Antibody mutations against an archaeal adenosylmethionine decarboxylase

The target is adenosylmethionine decarboxylase from Archaea: MNGQHFILDAVCGTEERAKLDDEKLMQKVLSELPDVIKMNKLAAPFIVRGAEHNPGLTGVAIIETSNIVLHTFTETGKFSLDIFSVRQIDEEKVLEYMREKFNFKILRRNMFERL

The starting antibody Fv, numbered sequentially along each chain, is: VH: QVQLPESGPRLVKPSETLSLTCSVSGESVDARYARNTWIRQHPGKGLEWIGNIYYRGLTLYSPSLKTRLTISIDTSKNQFYLRLNSATAADTAVYYCARRSSSSSDSSSGNGGMDVWGQGTTVTVSS VL: DIVMTQSPLSLPVTPGEPASISCRSSQSLDDDDYFKYLDWYLQKPGQSPQLLIYLVSKRASGVPDRFSGSGSGTYFTLKISRVEAEDVGVYYCMQTSFDGSTFGQGTKVEIK

All structures and binding effects here are computed predictions, not laboratory measurements.

Quick check on heavy-chain Arg56Lys/Arg100Lys: gain, loss, or wash? A predicted gain, and this design becomes the baseline. In CDR-H2, Lys56 keeps the salt bridge to target Asp21 without arginine's close approach to target Arg49. In CDR-H3, Lys100 only grazes target Glu15, where arginine formed a salt bridge. Reduced repulsion may outweigh that loss, though neither mutation is tested alone.

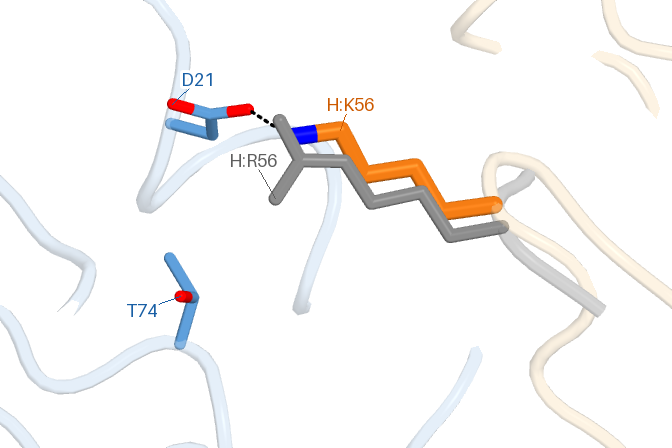
Heavy-chain Arg56Lys near target Asp21 and Thr74, with the old side chain gray, the new one orange and target residues blue. Throughout, dashed lines are the polar contacts of just the one model drawn; the text follows the consensus of the predictions, so the two can differ.

If you tried light-chain Phe98Leu, what would you expect? A decline in predicted binding, so the baseline stays. The CDR-L3 phenylalanine lies against target Val11, Cys12, Gly13 and Lys105, while leucine reaches only Gly13. Being hydrophobic is apparently not enough to cover this patch.

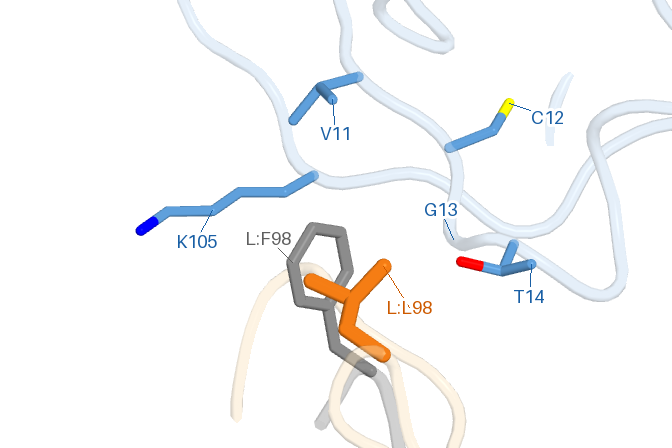
Light-chain Phe98Leu beside target Val11 to Thr14 and Lys105.

Where does light-chain Tyr34Asp stand relative to the baseline? Behind it in predicted binding, and it is dropped. This CDR-L1 tyrosine rests against target Gly13, Asn103, Phe104 and Lys105. Aspartate makes only glancing contacts, so a negative charge near Lys105 seems a poor trade for a broad ring.

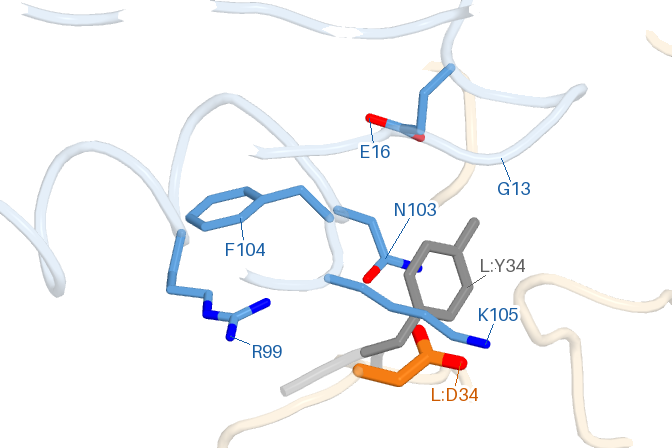
Light-chain Tyr34Asp with target Gly13, Glu16, Arg99 and Asn103 to Lys105.

Does heavy-chain Gly110Arg enhance binding? Yes, according to the prediction, and it joins the baseline. The contacts don't readily explain why: the CDR-H3 glycine brushes target Glu16 and Lys19, and arginine finds no lasting partner. The effect may be indirect, since heavy-chain Arg32 trades a backbone hydrogen bond with target Asp21 for a salt bridge.

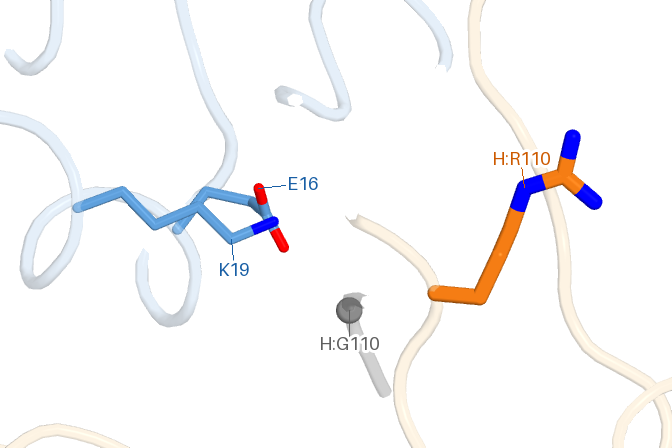
Heavy-chain Gly110Arg near target Glu16 and Lys19.

Is heavy-chain Ala31Gly with light-chain Phe35Leu a gain, a loss, or a wash? A predicted loss, and neither is kept. Heavy-chain position 31 has no stable target contact either way, and light-chain position 35 keeps its backbone hydrogen bond to target Asn103. The contacts leave this unexplained, though smaller side chains might support CDR-H1 or CDR-L1 less well.

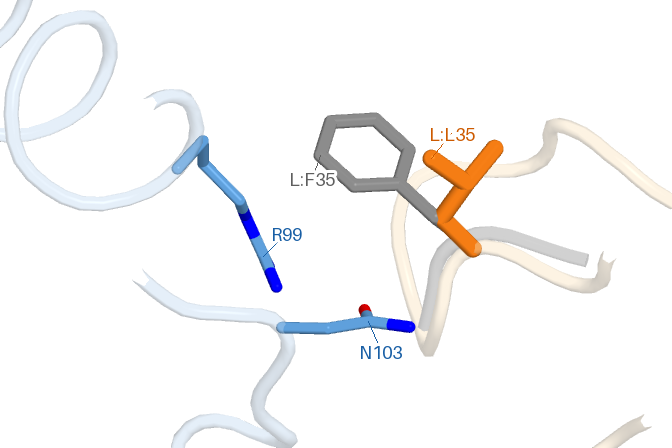
Light-chain Phe35Leu near target Arg99 and Asn103.

What would you anticipate from heavy-chain Tyr33Trp with light-chain Tyr34Phe? A steep decline in predicted binding, leaving the baseline in place. In the baseline, CDR-H1 Tyr33 sits against target Ala18 and Lys19 and hydrogen-bonds to Asp22, while light-chain Tyr34 hydrogen-bonds to target Asn103 and the Gly13 backbone. Both mutations remove a hydroxyl, but this design cannot be placed reliably on the target, so its contacts are unknown and neither mutation can be singled out.

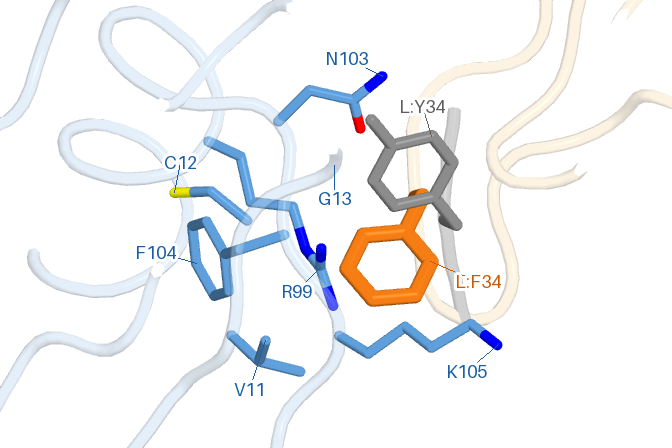
Light-chain Tyr34Phe, overlaid on the earlier design's pose, with target Val11 to Gly13, Arg99 and Asn103 to Lys105.

Where does heavy-chain Tyr54Phe with light-chain Tyr37Arg land? Ahead of the baseline in predicted binding, and both carry forward. CDR-H2 Phe54 preserves the ring's contact with target Thr14 and Glu15. CDR-L1 Arg37 replaces a hydrogen bond to target Asn103 with a salt bridge to Glu15, which heavy-chain Lys100 no longer bridges. Heavy-chain Ser109 also settles against target Phe102, and light-chain Asp33 pairs with target Lys105. The new charge pairs plausibly help, but the credit belongs to both mutations together.

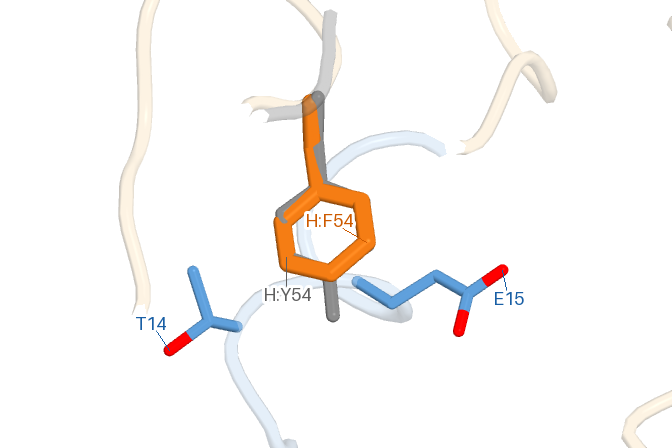
Heavy-chain Tyr54Phe beside target Thr14 and Glu15.

Does heavy-chain Tyr33Met strengthen binding? No, predicted binding falls sharply, and the tyrosine stays. The modelled complex is too uncertain to show what methionine touches. A flexible side chain with no hydroxyl probably cannot reproduce both the fit against target Ala18 and Lys19 and the hydrogen bond to Asp22.

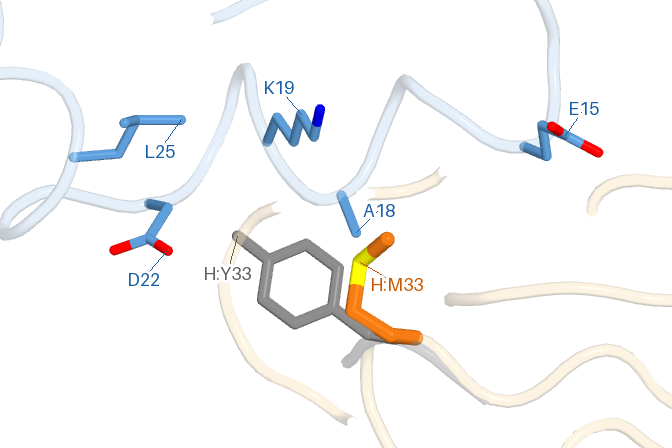
Heavy-chain Tyr33Met with target Glu15, Ala18, Lys19, Asp22 and Leu25.

Gain, loss, or wash for heavy-chain Tyr33Arg with light-chain Phe98Tyr? A large predicted loss, so both are discarded. Arg33 merely skims target Lys19, giving up Ala18 and Asp22, and neighboring Arg32 loses its salt bridge to target Asp21. Light-chain Tyr98 keeps target Gly13 and Lys105 but loses Val11. The methionine result makes position 33 the likelier culprit, although Tyr98 may contribute.

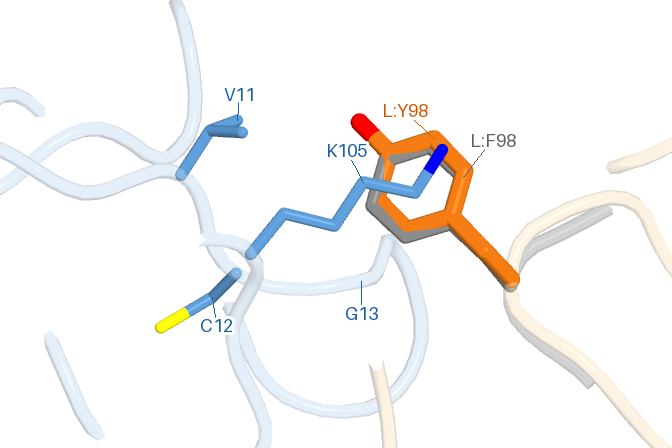
Light-chain Phe98Tyr beside target Val11 to Gly13 and Lys105.

If you tried heavy-chain Phe54Leu, what would happen? Predicted binding declines steeply, and Phe54 is retained. Leucine still touches target Thr14 and Glu15, but heavy-chain Arg32 loses its salt bridge to target Asp21, and heavy-chain Ser109 loses its hydrogen bonds to the backbone of target Arg99 and Glu100. Some new contacts form, yet the flat ring may be what seats the antibody.

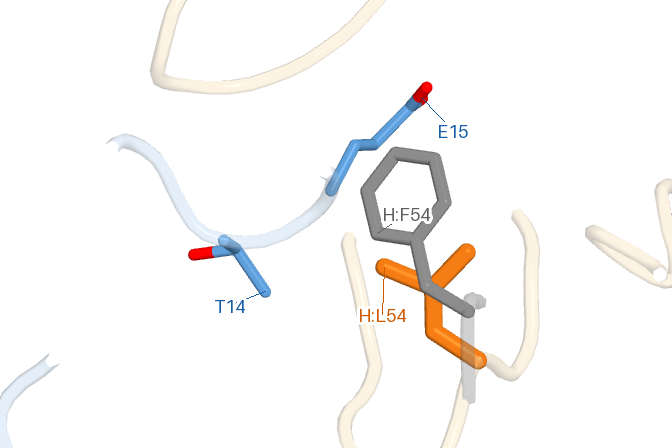
Heavy-chain Phe54Leu beside target Thr14 and Glu15.

How does heavy-chain Arg110Tyr with light-chain Phe98Asn compare with the baseline? It is predicted to fall far behind and is set aside. Tyr110 leans on target Lys19 where arginine grazed Arg99, and neighboring Ser109 lets go of target Arg99, Glu100 and Phe102. Light-chain Asn98 holds only target Gly13, losing Val11 and Lys105. That echoes leucine at this position, though either mutation could be costly.

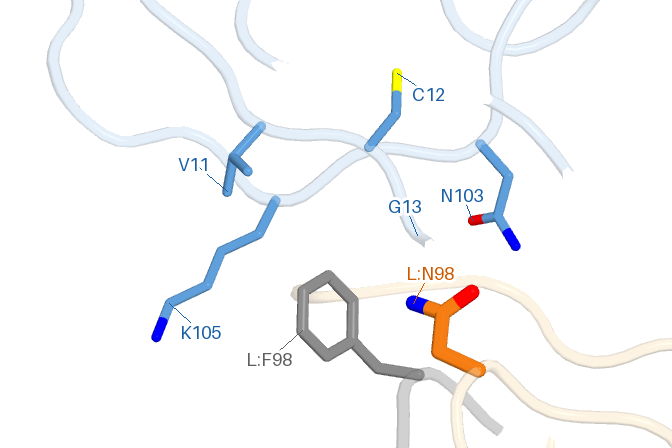
Light-chain Phe98Asn with target Val11 to Gly13, Asn103 and Lys105.

Does heavy-chain Arg32Met with light-chain Asp33Asn improve binding? No, it is predicted to reduce it, and the baseline holds. In CDR-H1, Met32 still touches target Ala18 and Asp22 but loses the Asp21 salt bridge and the hydrogen bond to Ala18's backbone. In CDR-L1, Asn33 stays against target Lys105, exchanging that salt bridge for a hydrogen bond to the target's Ile106 backbone. Removing complementary charges is the likely cost.

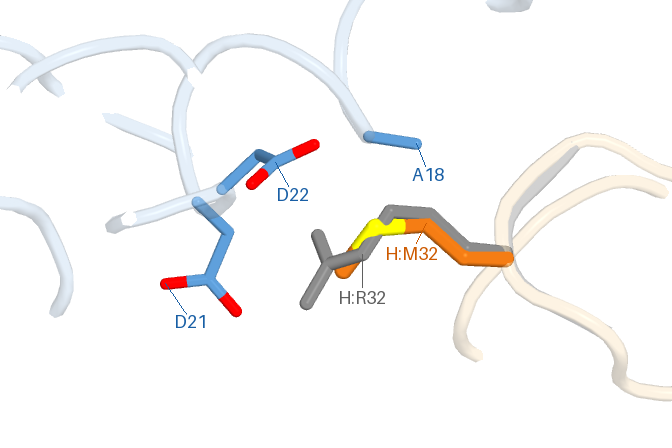
Heavy-chain Arg32Met beside target Ala18, Asp21 and Asp22.

Quick check on heavy-chain Thr59Ser with light-chain Tyr34Arg: gain, loss, or wash? A large predicted loss, and neither carries forward. CDR-H2 position 59 only brushes target Thr14 before and after. Light-chain Arg34 gives up the tyrosine's broad contact and hydrogen bond, keeping just a faint touch on target Asn103, and heavy-chain Ser109 loses contacts too. Losing the ring seems the likelier cause, perhaps compounded by putting positive charge near target Arg99 and Lys105.

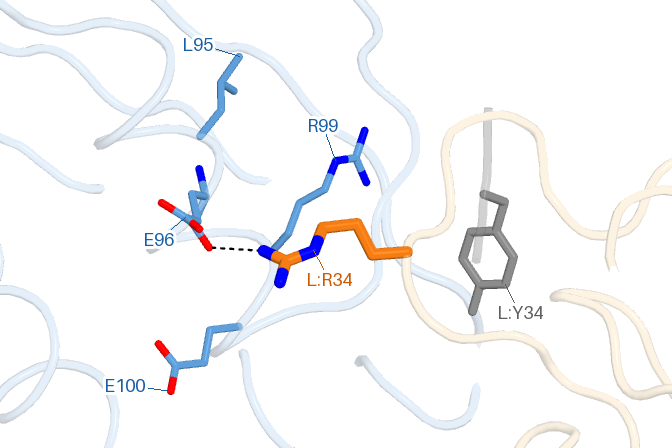
Light-chain Tyr34Arg, with the old binder overlaid on the new pose, near target Leu95, Glu96, Arg99 and Glu100.

What would you expect from heavy-chain Arg110Ser? Essentially no change in predicted binding, so Arg110 stays. Serine lightly touches target Glu15, Glu16 and Lys19 instead of Arg99. Heavy-chain Ser107 gains contact with target Lys19, while Ser109 loses Arg99, Glu100 and Phe102. This suggests that the earlier gain at position 110 owed more to replacing flexible glycine than to adding charge, and that Ser109's contacts are negotiable.

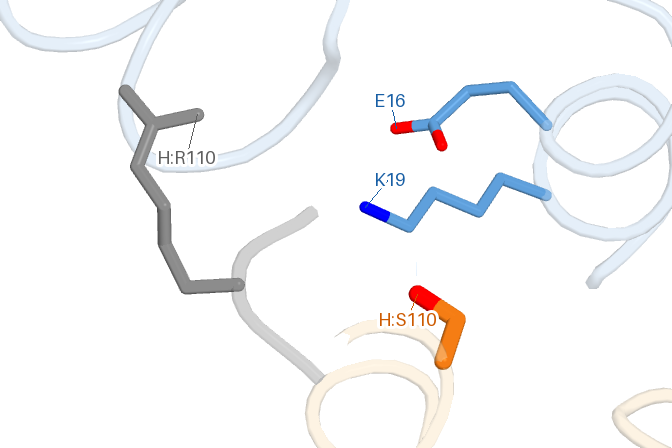
Heavy-chain Arg110Ser, with the old binder overlaid on the new pose, near target Glu16 and Lys19.

Where does heavy-chain Ser109Arg with light-chain Tyr34Trp stand? Behind the baseline in predicted binding, so it is not adopted. In CDR-H3, Arg109 makes no persistent contact where serine met target Arg99, Glu100, Phe102 and Asn103. Light-chain Trp34 still covers target Asn103 to Lys105 but loses Gly13 and the Asn103 hydrogen bond, and neighboring Asp33 parts from Lys105. Either larger side chain could be a poor fit.

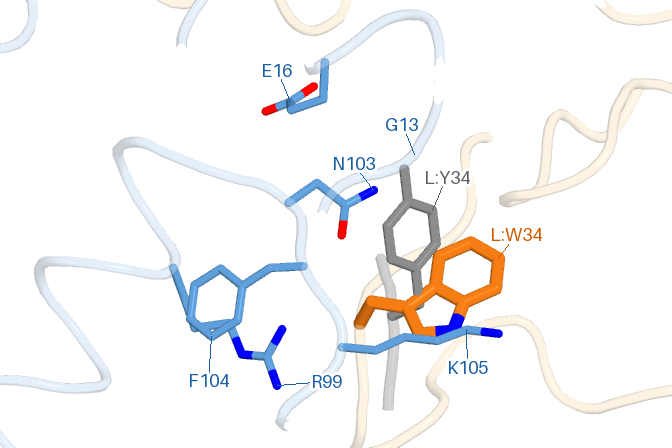
Light-chain Tyr34Trp with target Gly13, Glu16, Arg99 and Asn103 to Lys105.

The best design overall combines heavy-chain Tyr54Phe/Arg56Lys/Arg100Lys/Gly110Arg with light-chain Tyr37Arg. It has a confidently modelled interface and is predicted to bind far better than the start: VH: QVQLPESGPRLVKPSETLSLTCSVSGESVDARYARNTWIRQHPGKGLEWIGNIFYKGLTLYSPSLKTRLTISIDTSKNQFYLRLNSATAADTAVYYCARKSSSSSDSSSRNGGMDVWGQGTTVTVSS VL: DIVMTQSPLSLPVTPGEPASISCRSSQSLDDDDYFKRLDWYLQKPGQSPQLLIYLVSKRASGVPDRFSGSGSGTYFTLKISRVEAEDVGVYYCMQTSFDGSTFGQGTKVEIK

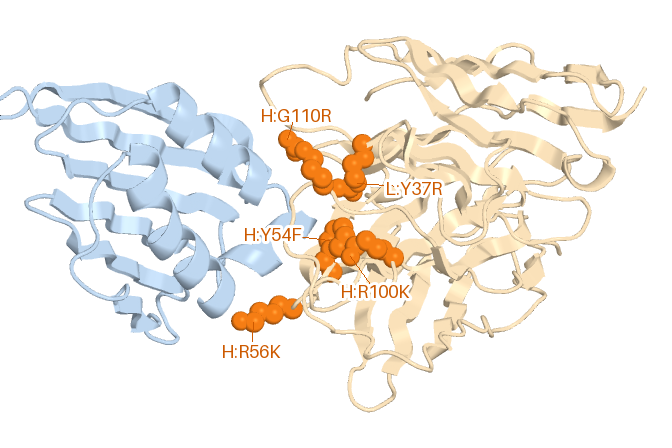
The final complex, with the target pale blue, the binder pale orange and side chains that differ from the start as orange spheres.

So what does this target want? The predictions favor aromatic rings at the main packing sites. On the heavy chain, that means Tyr33 against target Ala18, Lys19 and Asp22, and a ring at position 54 over Thr14 and Glu15, where the hydroxyl appears dispensable. On the light chain, it means Tyr34 across target Gly13 and Asn103 to Lys105, and Phe98 against Val11, Gly13 and Lys105.

Around those rings, the predictions favor matched charges: heavy-chain Arg35 and light-chain Arg37 for target Glu15, heavy-chain Arg32 and Lys56 for target Asp21, and light-chain Asp33 for target Lys105. These assignments rest on modelled contacts and paired mutations, so they are less certain individually. Heavy-chain position 110 accepts arginine or serine about equally.

The predictions argue against swapping the rings for aliphatic, small polar or charged side chains, and designs that enlarge either tyrosine to tryptophan also fare worse, though always alongside another mutation. They further suggest keeping the salt bridges charged and reaching target Asp21 without bringing positive charge close to Arg49.